Client: The target is a bacterial DUF1122 domain-containing protein: MIVMDIRKLDGYKYKNYFIKLIKFEKGRFKEERNFIFSLYKDNEIIEEFFLYGKIFFGREYYRPWLEIAYNEKFKNYEIVMNFIKPFLELMPNNCHVMINYDFSMYKILLYKQPEETWIGKLLLSCGFKNLKNWYIPEGYKEGFYKLQGEKGG

The starting design is a 69-residue minibinder: MKTKSERKEEKIREALDIVSKVENELIDELAKAMGKDDVEDPEVRPRAVGISNTLSGILMKEIAKILKE

Predicted structure:
């Protein structure tokens, strides 16, 4: 049984920022949950940041996994990291995570291993391993640039 | 009285509701067209996931527009 409940992160604060749960709903697939959090600074919603994600609990041929995306135009990576981290810490062992990344990170990954990036380092610090770059070149839209990790076990 | 941030939240919730309804309708029609009654059917699920991913991309663009208003 998966014991992850991201609704507990509603109102989570770091410095003068907090996230607010905009929606949490069952998805169309069995055990799928969809969510969106917005980010506030000084009680005002920040126009360039949101966390969007899907949580799947296993069918027998799926490992449990979490997909998180953030708006690539929001460049305050300290804030992004500190609001992604609590989600990663809630994930049980033997699950996957996929984090969308922007085109600037794609350029870095042409020459560096995922573990050398800020996203990769964040994943490692939260117990994830076997980092994989899900990159589909040329003509691909946002969302096809994902860094995948597997949490211990 | 609603603040600008509160109005943006309401617009985001409305967009989520609309996209969710469209997703459900499209996936229901997909399964029906394939003669199946279960979205988890091995033939239906990959196509349904494709629909869901496409709508998620559209939703992300709409949320970005709302936040910039």
């Amino acid at each position: 049984m998966i014991v992850m409940d991201i609704r507990k992160l509603d109102g989570y604060k770091y410095k003068n920022y907090f996230i607010k749960l905009i929606k949490f709903e069952k998805g169309r697939f069995k055990e799928e949950r969809n969510f969106i959090f917005s980010l506030y600074k000084d009680n005002e919603i920040i126009e360039e940041f949101f966390l969007y994600g899907k949580i799947f609990f296993g069918r027998e041929y799926y490992r449990p996994w979490l997909e998180i995306a953030y708006n690539e135009k929001f460049k305050n990576y300290e804030i992004v990291m500190n609001f992604i981290k609590p989600f990663l810490e809630l994930m049980p062992n033997n699950c996957h995570v996929m984090i969308n990344y922007d085109f600037s990170m794609y350029k870095i990954l042409l020459y560096k291993q995922p573990e050398e990036t800020w996203i990769g380092k964040l994943l490692l610090s939260c117990g994830f391993k076997n980092l994989k770059n899900w990159y589909i070149p040329e003509g691909y839209k946002e969302g096809f640039y994902k860094l995948q990790g597997e949490k211990g076990g | 009285m609603k603040t600008k941030s509160e109005r943006k939240e309401e617009k985001i919730r409305e967009a989520l509701d609309i996209v969710s309804k469209v997703e459900n309708e499209l996936i229901d029609e997909l399964a029906k067209a394939m003669g199946k009654d279960d979205v988890e059917d091995p033939e239906v699920r990959p196509r349904a996931v494709g629909i869901s991913n496409t709508l998620s991309g559209i939703l992300m663009k709409e949320i970005a527009k709302i936040l910039k208003e």

How does it sit?

Consultant: Two helices lie against the target's strands and loops. On the first, binder Glu9, Asp17 and Asp28 form salt bridges with target Lys20, Lys23 and Arg28, while binder Leu16 rests against target Lys23 and Ile36. The second runs from target Phe29 past Tyr52 to Phe50, where binder Leu67 sits. All structures and outcomes here are computed predictions, untested by experiment.

Client: Take that as the reference. I claim the mutant with R13D, L16I and L67F binds better. Do you agree?

Consultant: I disagree; it is predicted to bind worse. In the reference, binder Arg13 hydrogen-bonds to the backbone of target Ile22, and both leucines lie against the target. The mutant has no reliable pose, so contacts cannot show which change is responsible.

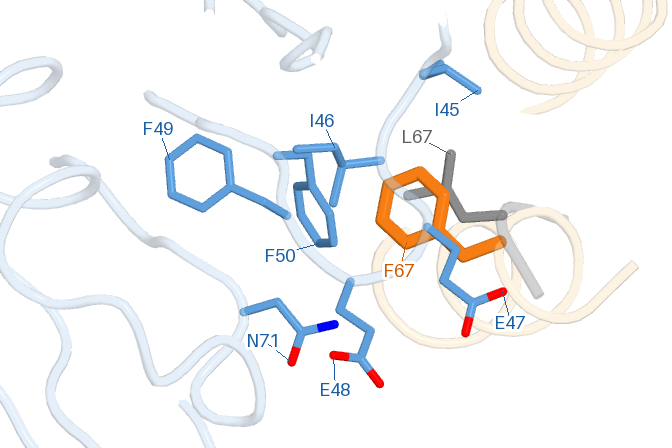
L67F laid onto the reference pose near target Ile45, Glu47 and Phe50, with the old side chain gray, the new one orange and target residues blue. The close-ups each come from a single predicted structure, whose polar contacts are dashed; only those that persist from model to model count as bonds in the text.

Client: Does binding rise after L16M, E40D and G57M?

Consultant: Yes, predicted binding rises greatly. Binder Met16 keeps the leucine's partners and adds target Glu25, perhaps because its flexible chain reaches farther. Binder Asp40 retains the salt bridge to target Arg59, but leaves Phe29 and sits near negatively charged Glu31. Binder Met57 grazes target Tyr140 and Phe144, where glycine had no steady contact. No single change can take the credit, and all three enter the new reference.

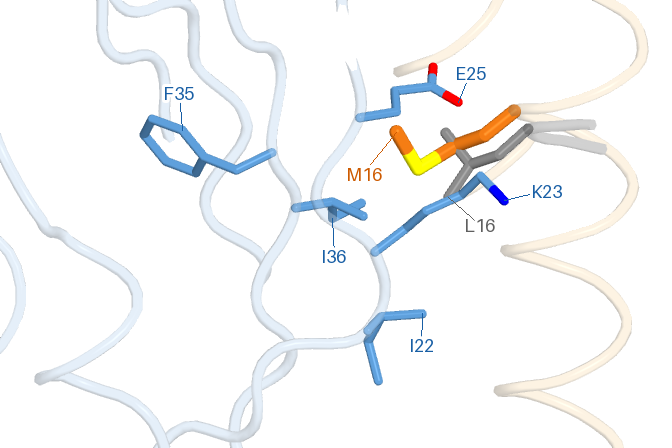
L16M beside target Lys23, Glu25 and Ile36.

Client: What would you expect from M16V with M60F?

Consultant: Expect much weaker binding. Binder Val16 keeps target Lys23 but loses Glu25 and Ile36. Binder Phe60 still meets target Phe50 and Tyr52, but loses Ala69. A short branch and a rigid ring may both follow this surface less well than methionine does.

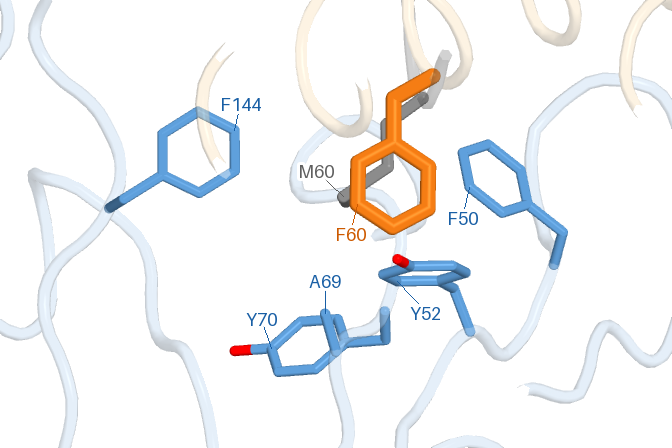
M60F beside target Phe50, Tyr52 and Ala69.

Client: Is the combination of E9Q, S20K and S56W neutral?

Consultant: No, it is predicted to be very detrimental. Binder Lys20 gains a salt bridge to target Glu25, but the binder shifts. Its Gln9, now uncharged, leaves target Lys20, Ile22 and Tyr40 for Glu48, and its bulky Trp56 trades target Tyr52 for Gly53 and Lys54. The new charge pair apparently cannot offset the losses.

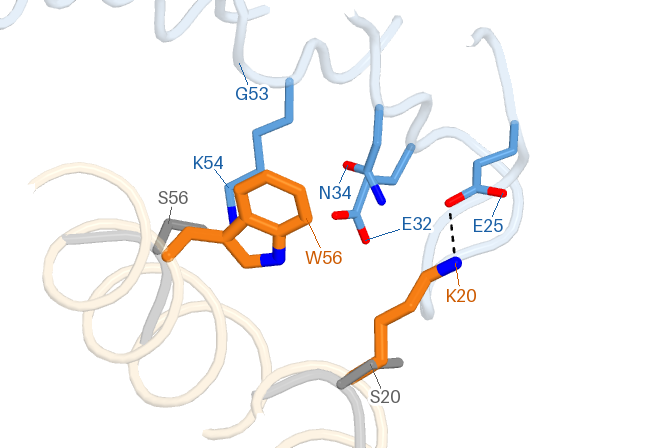
S56W and S20K near target Glu25, Gly53 and Lys54, with the old binder laid onto the new pose.

Client: Suppose I claim M16V alone beats the reference.

Consultant: I disagree; modelled binding is far worse, with no dependable pose. This isolates binder position 16. Valine is short and branches next to the backbone, so it probably cannot span target Lys23, Glu25 and Ile36 as methionine does. It also suits a helix less well.

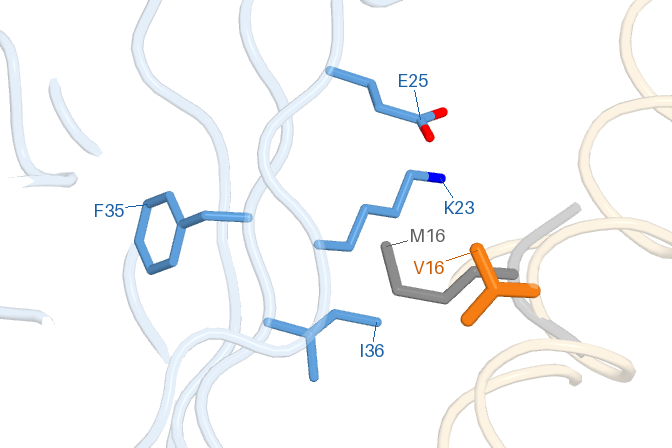
M16V with target Lys23, Glu25, Phe35 and Ile36.

Client: Tell me whether binding rises after E9D and L67N.

Consultant: No, it falls steeply in the prediction. Binder Leu67 lies against target Ile45, Glu47 and Phe50, whereas the polar asparagine turns to target Asn71 and Lys73. The pose moves, and binder Asp9 ends up near the like charge of target Glu48. Either change could drive that movement.

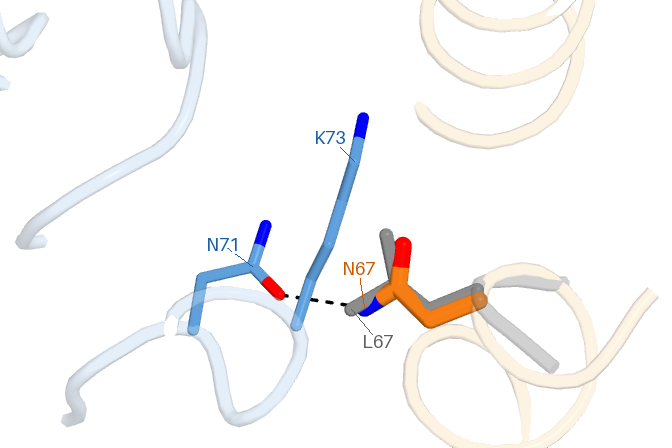
L67N near target Asn71 and Lys73, with the old binder laid onto the new pose.

Client: What should I expect from L67S?

Consultant: Much weaker binding, most likely. The mutant cannot be placed with confidence. Small, polar serine presumably cannot cover target Ile45 and Phe50 as leucine does, which suggests that this hydrophobic patch anchors the end of the binder's second helix.

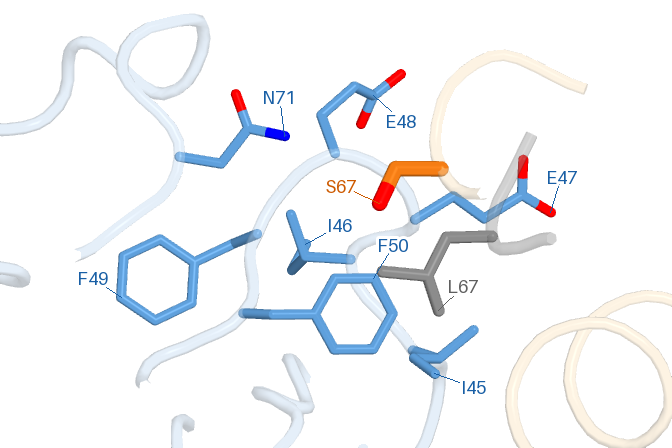
L67S beside target Ile45, Glu47 and Phe50.

Client: Are K8H and R13H neutral together?

Consultant: No, they are computed to do great harm. In the reference, binder Lys8 only brushes target Ile45, and binder Arg13 hydrogen-bonds to the backbone of target Ile22. Histidine is shorter and mostly uncharged, so it may miss that bond, but there is no trustworthy pose to check.

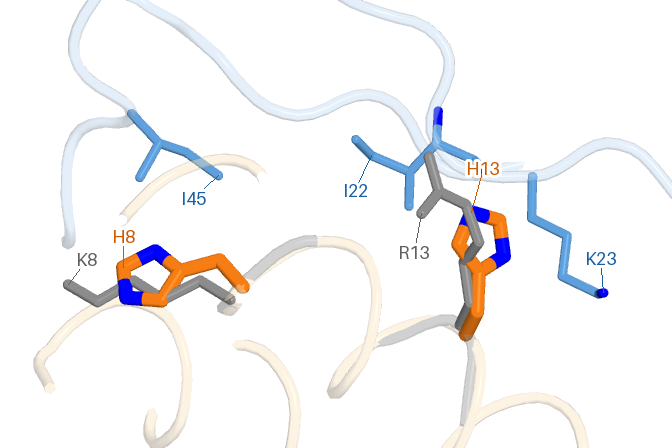
R13H and K8H laid onto the reference pose near target Ile22, Lys23 and Ile45.

Client: My claim is that E23K makes a better binder. Agree or disagree?

Consultant: Agree, it is predicted to bind better. Binder Glu23 sits near target Glu32, acid beside acid, while the lysine lightly touches target Glu32 and Asn34. Relief of repulsion is the likely benefit, even though binder Asp40 and Arg45 lose salt bridges. E23K joins the reference.

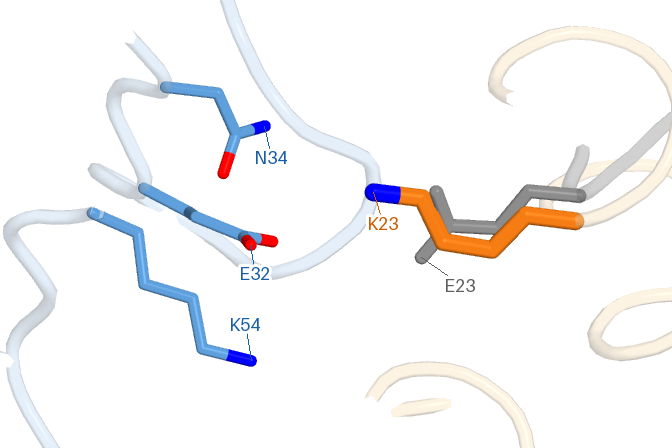
E23K near target Glu32, Asn34 and Lys54.

Client: Does binding go up with E9Y and S56L?

Consultant: No, predicted binding drops sharply, and no convincing pose emerges. Tyrosine cannot reproduce binder Glu9's salt bridge to target Lys20, and leucine lacks the hydroxyl that binder Ser56 offers target Tyr52. Either loss could matter.

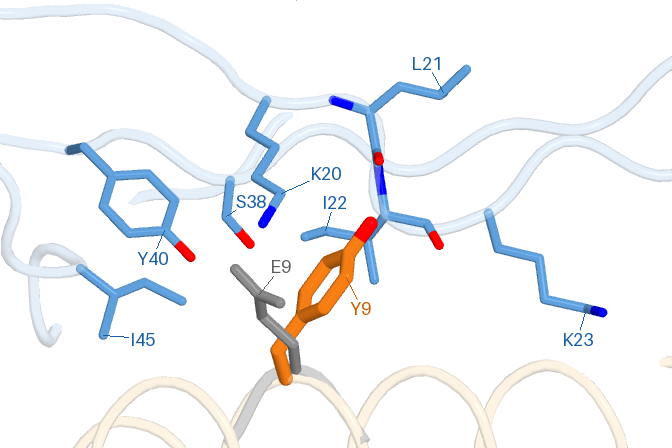
E9Y laid onto the reference pose near target Lys20, Ile22 and Tyr40.

Client: What would happen with A64Y?

Consultant: Expect roughly unchanged binding. Binder Ala64 skims target Glu47, Phe50 and Asn71, and the tyrosine settles against that asparagine. Binder Lys23 also gains a salt bridge to target Glu32. These additions bring no evident benefit, so the reference keeps its alanine.

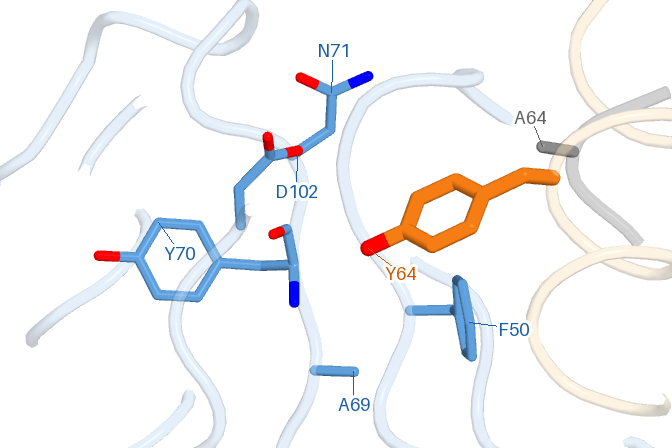
A64Y beside target Phe50, Ala69 and Asn71.

Client: Is D28S with L67I neutral?

Consultant: No, the prediction is strongly unfavorable. At binder position 28, a salt bridge to target Arg28 becomes a hydrogen bond. The pose shifts, binder Ile67 finds no lasting contact, and binder Met60 leaves target Phe50. Isoleucine is as hydrophobic as leucine, so shape may matter here, though D28S clouds that inference.

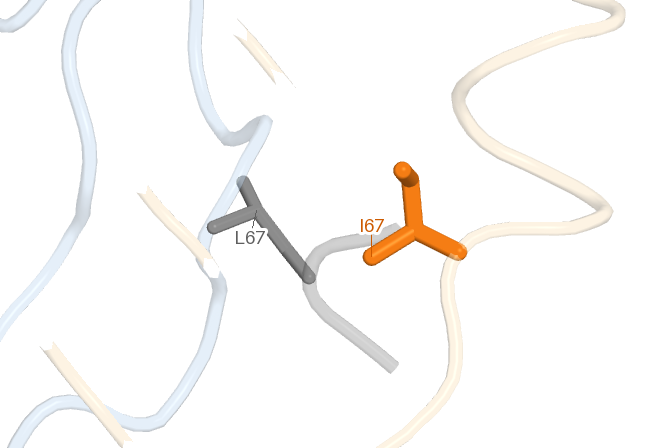
L67I, with the old binder laid onto the new pose.

Client: I claim P42Q with I63P improves on the reference. Agreed?

Consultant: No; it is modelled as far worse, without a credible pose. Binder Pro42, in the loop, hardly reaches target Arg59, but binder Ile63 lies against target Ile36 and Phe50. Proline there probably disrupts both that packing and the second helix, although its effect is not isolated.

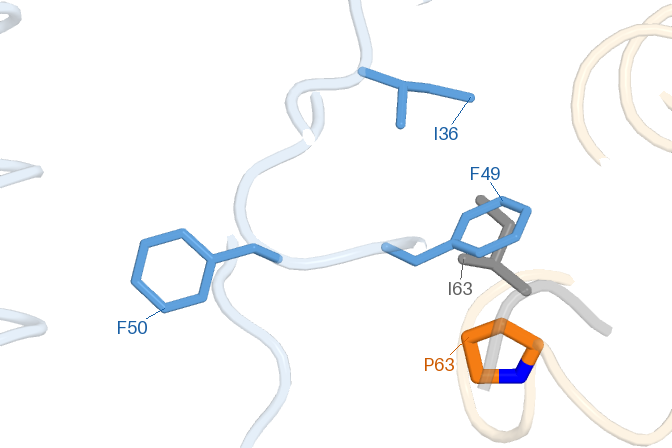
I63P beside target Ile36, Phe49 and Phe50.

Client: Does binding rise after S5A and S56Y?

Consultant: No, it is predicted to stay flat. Binder Ala5 still touches target Ile45 but loses the hydrogen bond to its backbone. Binder Tyr56 likewise stays against target Tyr52 without serine's hydrogen bond. Salt bridges regained by binder Asp40 and Arg45 may compensate. Neither change is kept.

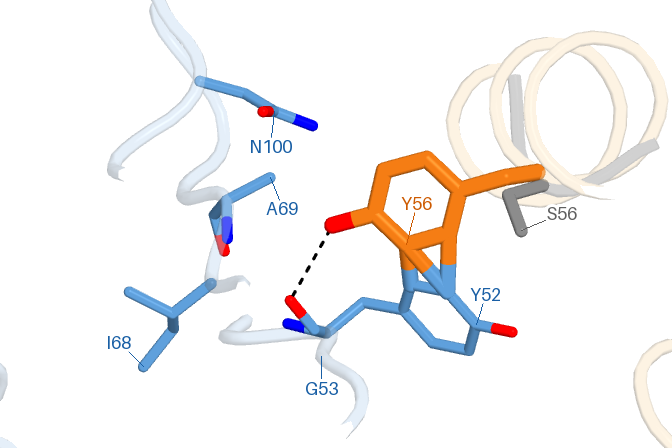
S56Y near target Tyr52, Gly53 and Ala69.

Client: What do you expect of L67F plus K68Y?

Consultant: Weaker binding, probably. Binder Lys68 only grazes target Glu47, while the tyrosine lies against target Glu47, Asn71 and Lys73 and adds hydrogen bonds. But the pose shifts, binder Phe67 has no stable partner, and binder Ser56 and Leu59 leave target Tyr52. Gains at the helix tip seem to cost contacts in its middle.

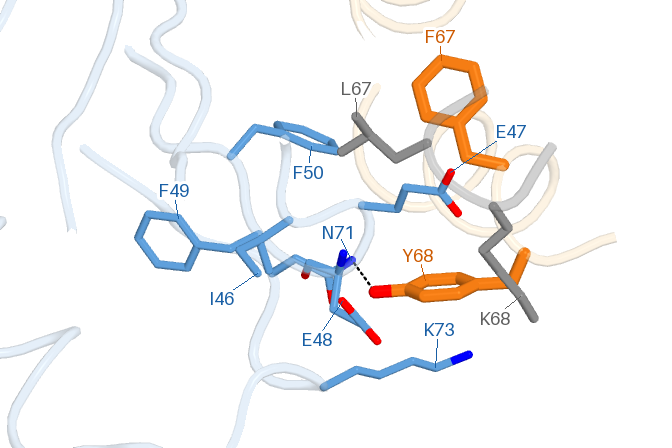
K68Y and L67F near target Glu47, Phe50, Asn71 and Lys73.

Client: Is the mutant with K8A, R13N and R45Y neutral?

Consultant: No, it is predicted to be detrimental. Binder Tyr45 keeps target Phe29 and adds Arg59 and Tyr62, and binder Ala8 meets target Glu48. However, binder Asn13 hydrogen-bonds to target Lys23 instead of Ile22's backbone, and binder Glu9 and Leu67 lose packing against target Lys20 and Ile45, respectively. Those losses may outweigh the gains.

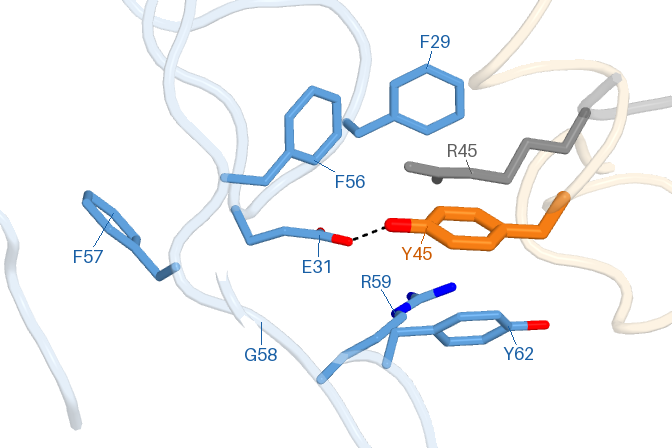
R45Y beside target Phe29, Arg59 and Tyr62.

Client: Claim: E9D with S56D binds better than the reference. Do you agree?

Consultant: I agree, computed binding improves, and both changes enter the reference. Binder Asp9 keeps target Lys20, Ile22 and Tyr40 and adds a hydrogen bond to Ser38. Binder Asp56 preserves the bond to target Tyr52 and gains a salt bridge to Lys54. Both short acids seem well matched to neighboring lysines and hydroxyls, though their contributions cannot be separated. This also suggests L67N was the trouble in the earlier E9D mutant.

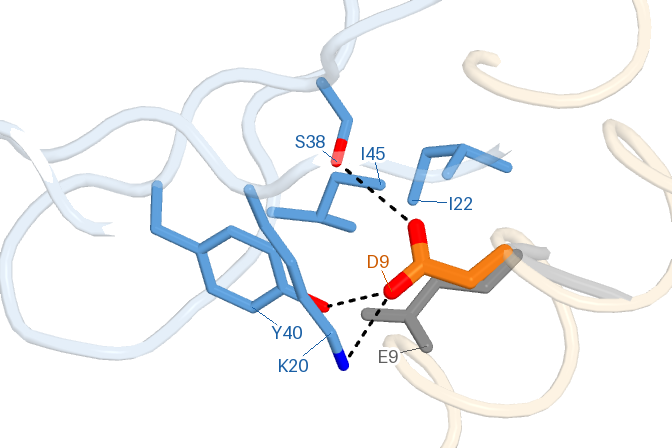
E9D among target Lys20, Ile22, Ser38 and Tyr40.

Client: Does binding increase with M16F, K23M and A48M?

Consultant: No, it is predicted to fall a long way. Binder Phe16 gains target Tyr52 but loses Phe35, binder Met23 makes no steady contact, and binder Met48 meets target Phe29 just as alanine does. Meanwhile, binder Ile12, Val49 and Ile63 each lose hydrophobic packing, perhaps because the added bulk props the helices away.

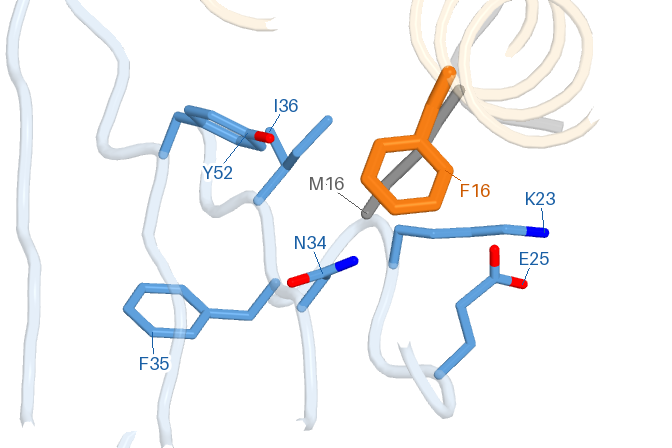
M16F near target Lys23, Glu25, Ile36 and Tyr52.

Client: Which design is best overall?

Consultant: The one carrying E9D, L16M, E23K, E40D, S56D and G57M. It is predicted to bind far better than the start, with a confidently modelled interface: MKTKSERKDEKIREAMDIVSKVKNELIDELAKAMGKDDVDDPEVRPRAVGISNTLDMILMKEIAKILKE

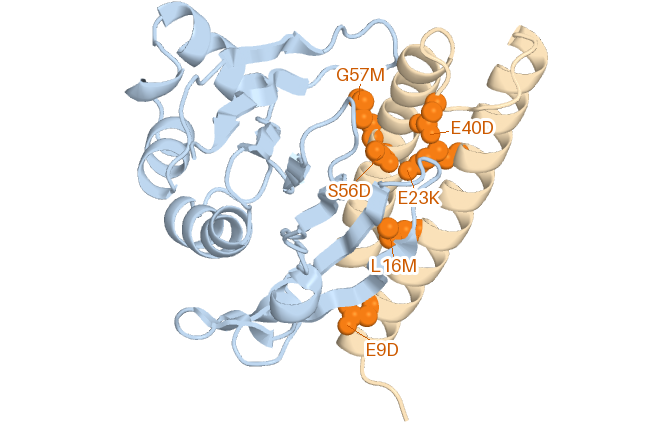
The final complex, with the target pale blue, the binder pale orange and side chains that differ from the start as orange spheres.

Client: So what does this target want from a binder?

Consultant: The predictions favor hydrophobic side chains of the right shape, most clearly binder Met16 across target Lys23, Glu25 and Ile36, and binder Leu67 against target Ile45 and Phe50. Binder Ile12, Met60 and Ile63 extend that packing, while binder Val39, Ala48 and Val49 surround target Phe29.

Around these, they favor complementary charge: acids at binder positions 9, 17, 28, 40 and 56 face target Lys20, Lys23, Arg28, Arg59 and Lys54, although none is tested alone. Binder position 23 does better with lysine than glutamate near target Glu32, and binder Arg13 appears worth keeping for its hydrogen bond to the target backbone.

In the binder, they argue most directly against valine at 16 and serine at 67. With less certainty, since the changes come in combinations, they also disfavor other replacements for Leu67, losing the acid at 9, proline within the second helix, and phenylalanine in place of Met16 or Met60.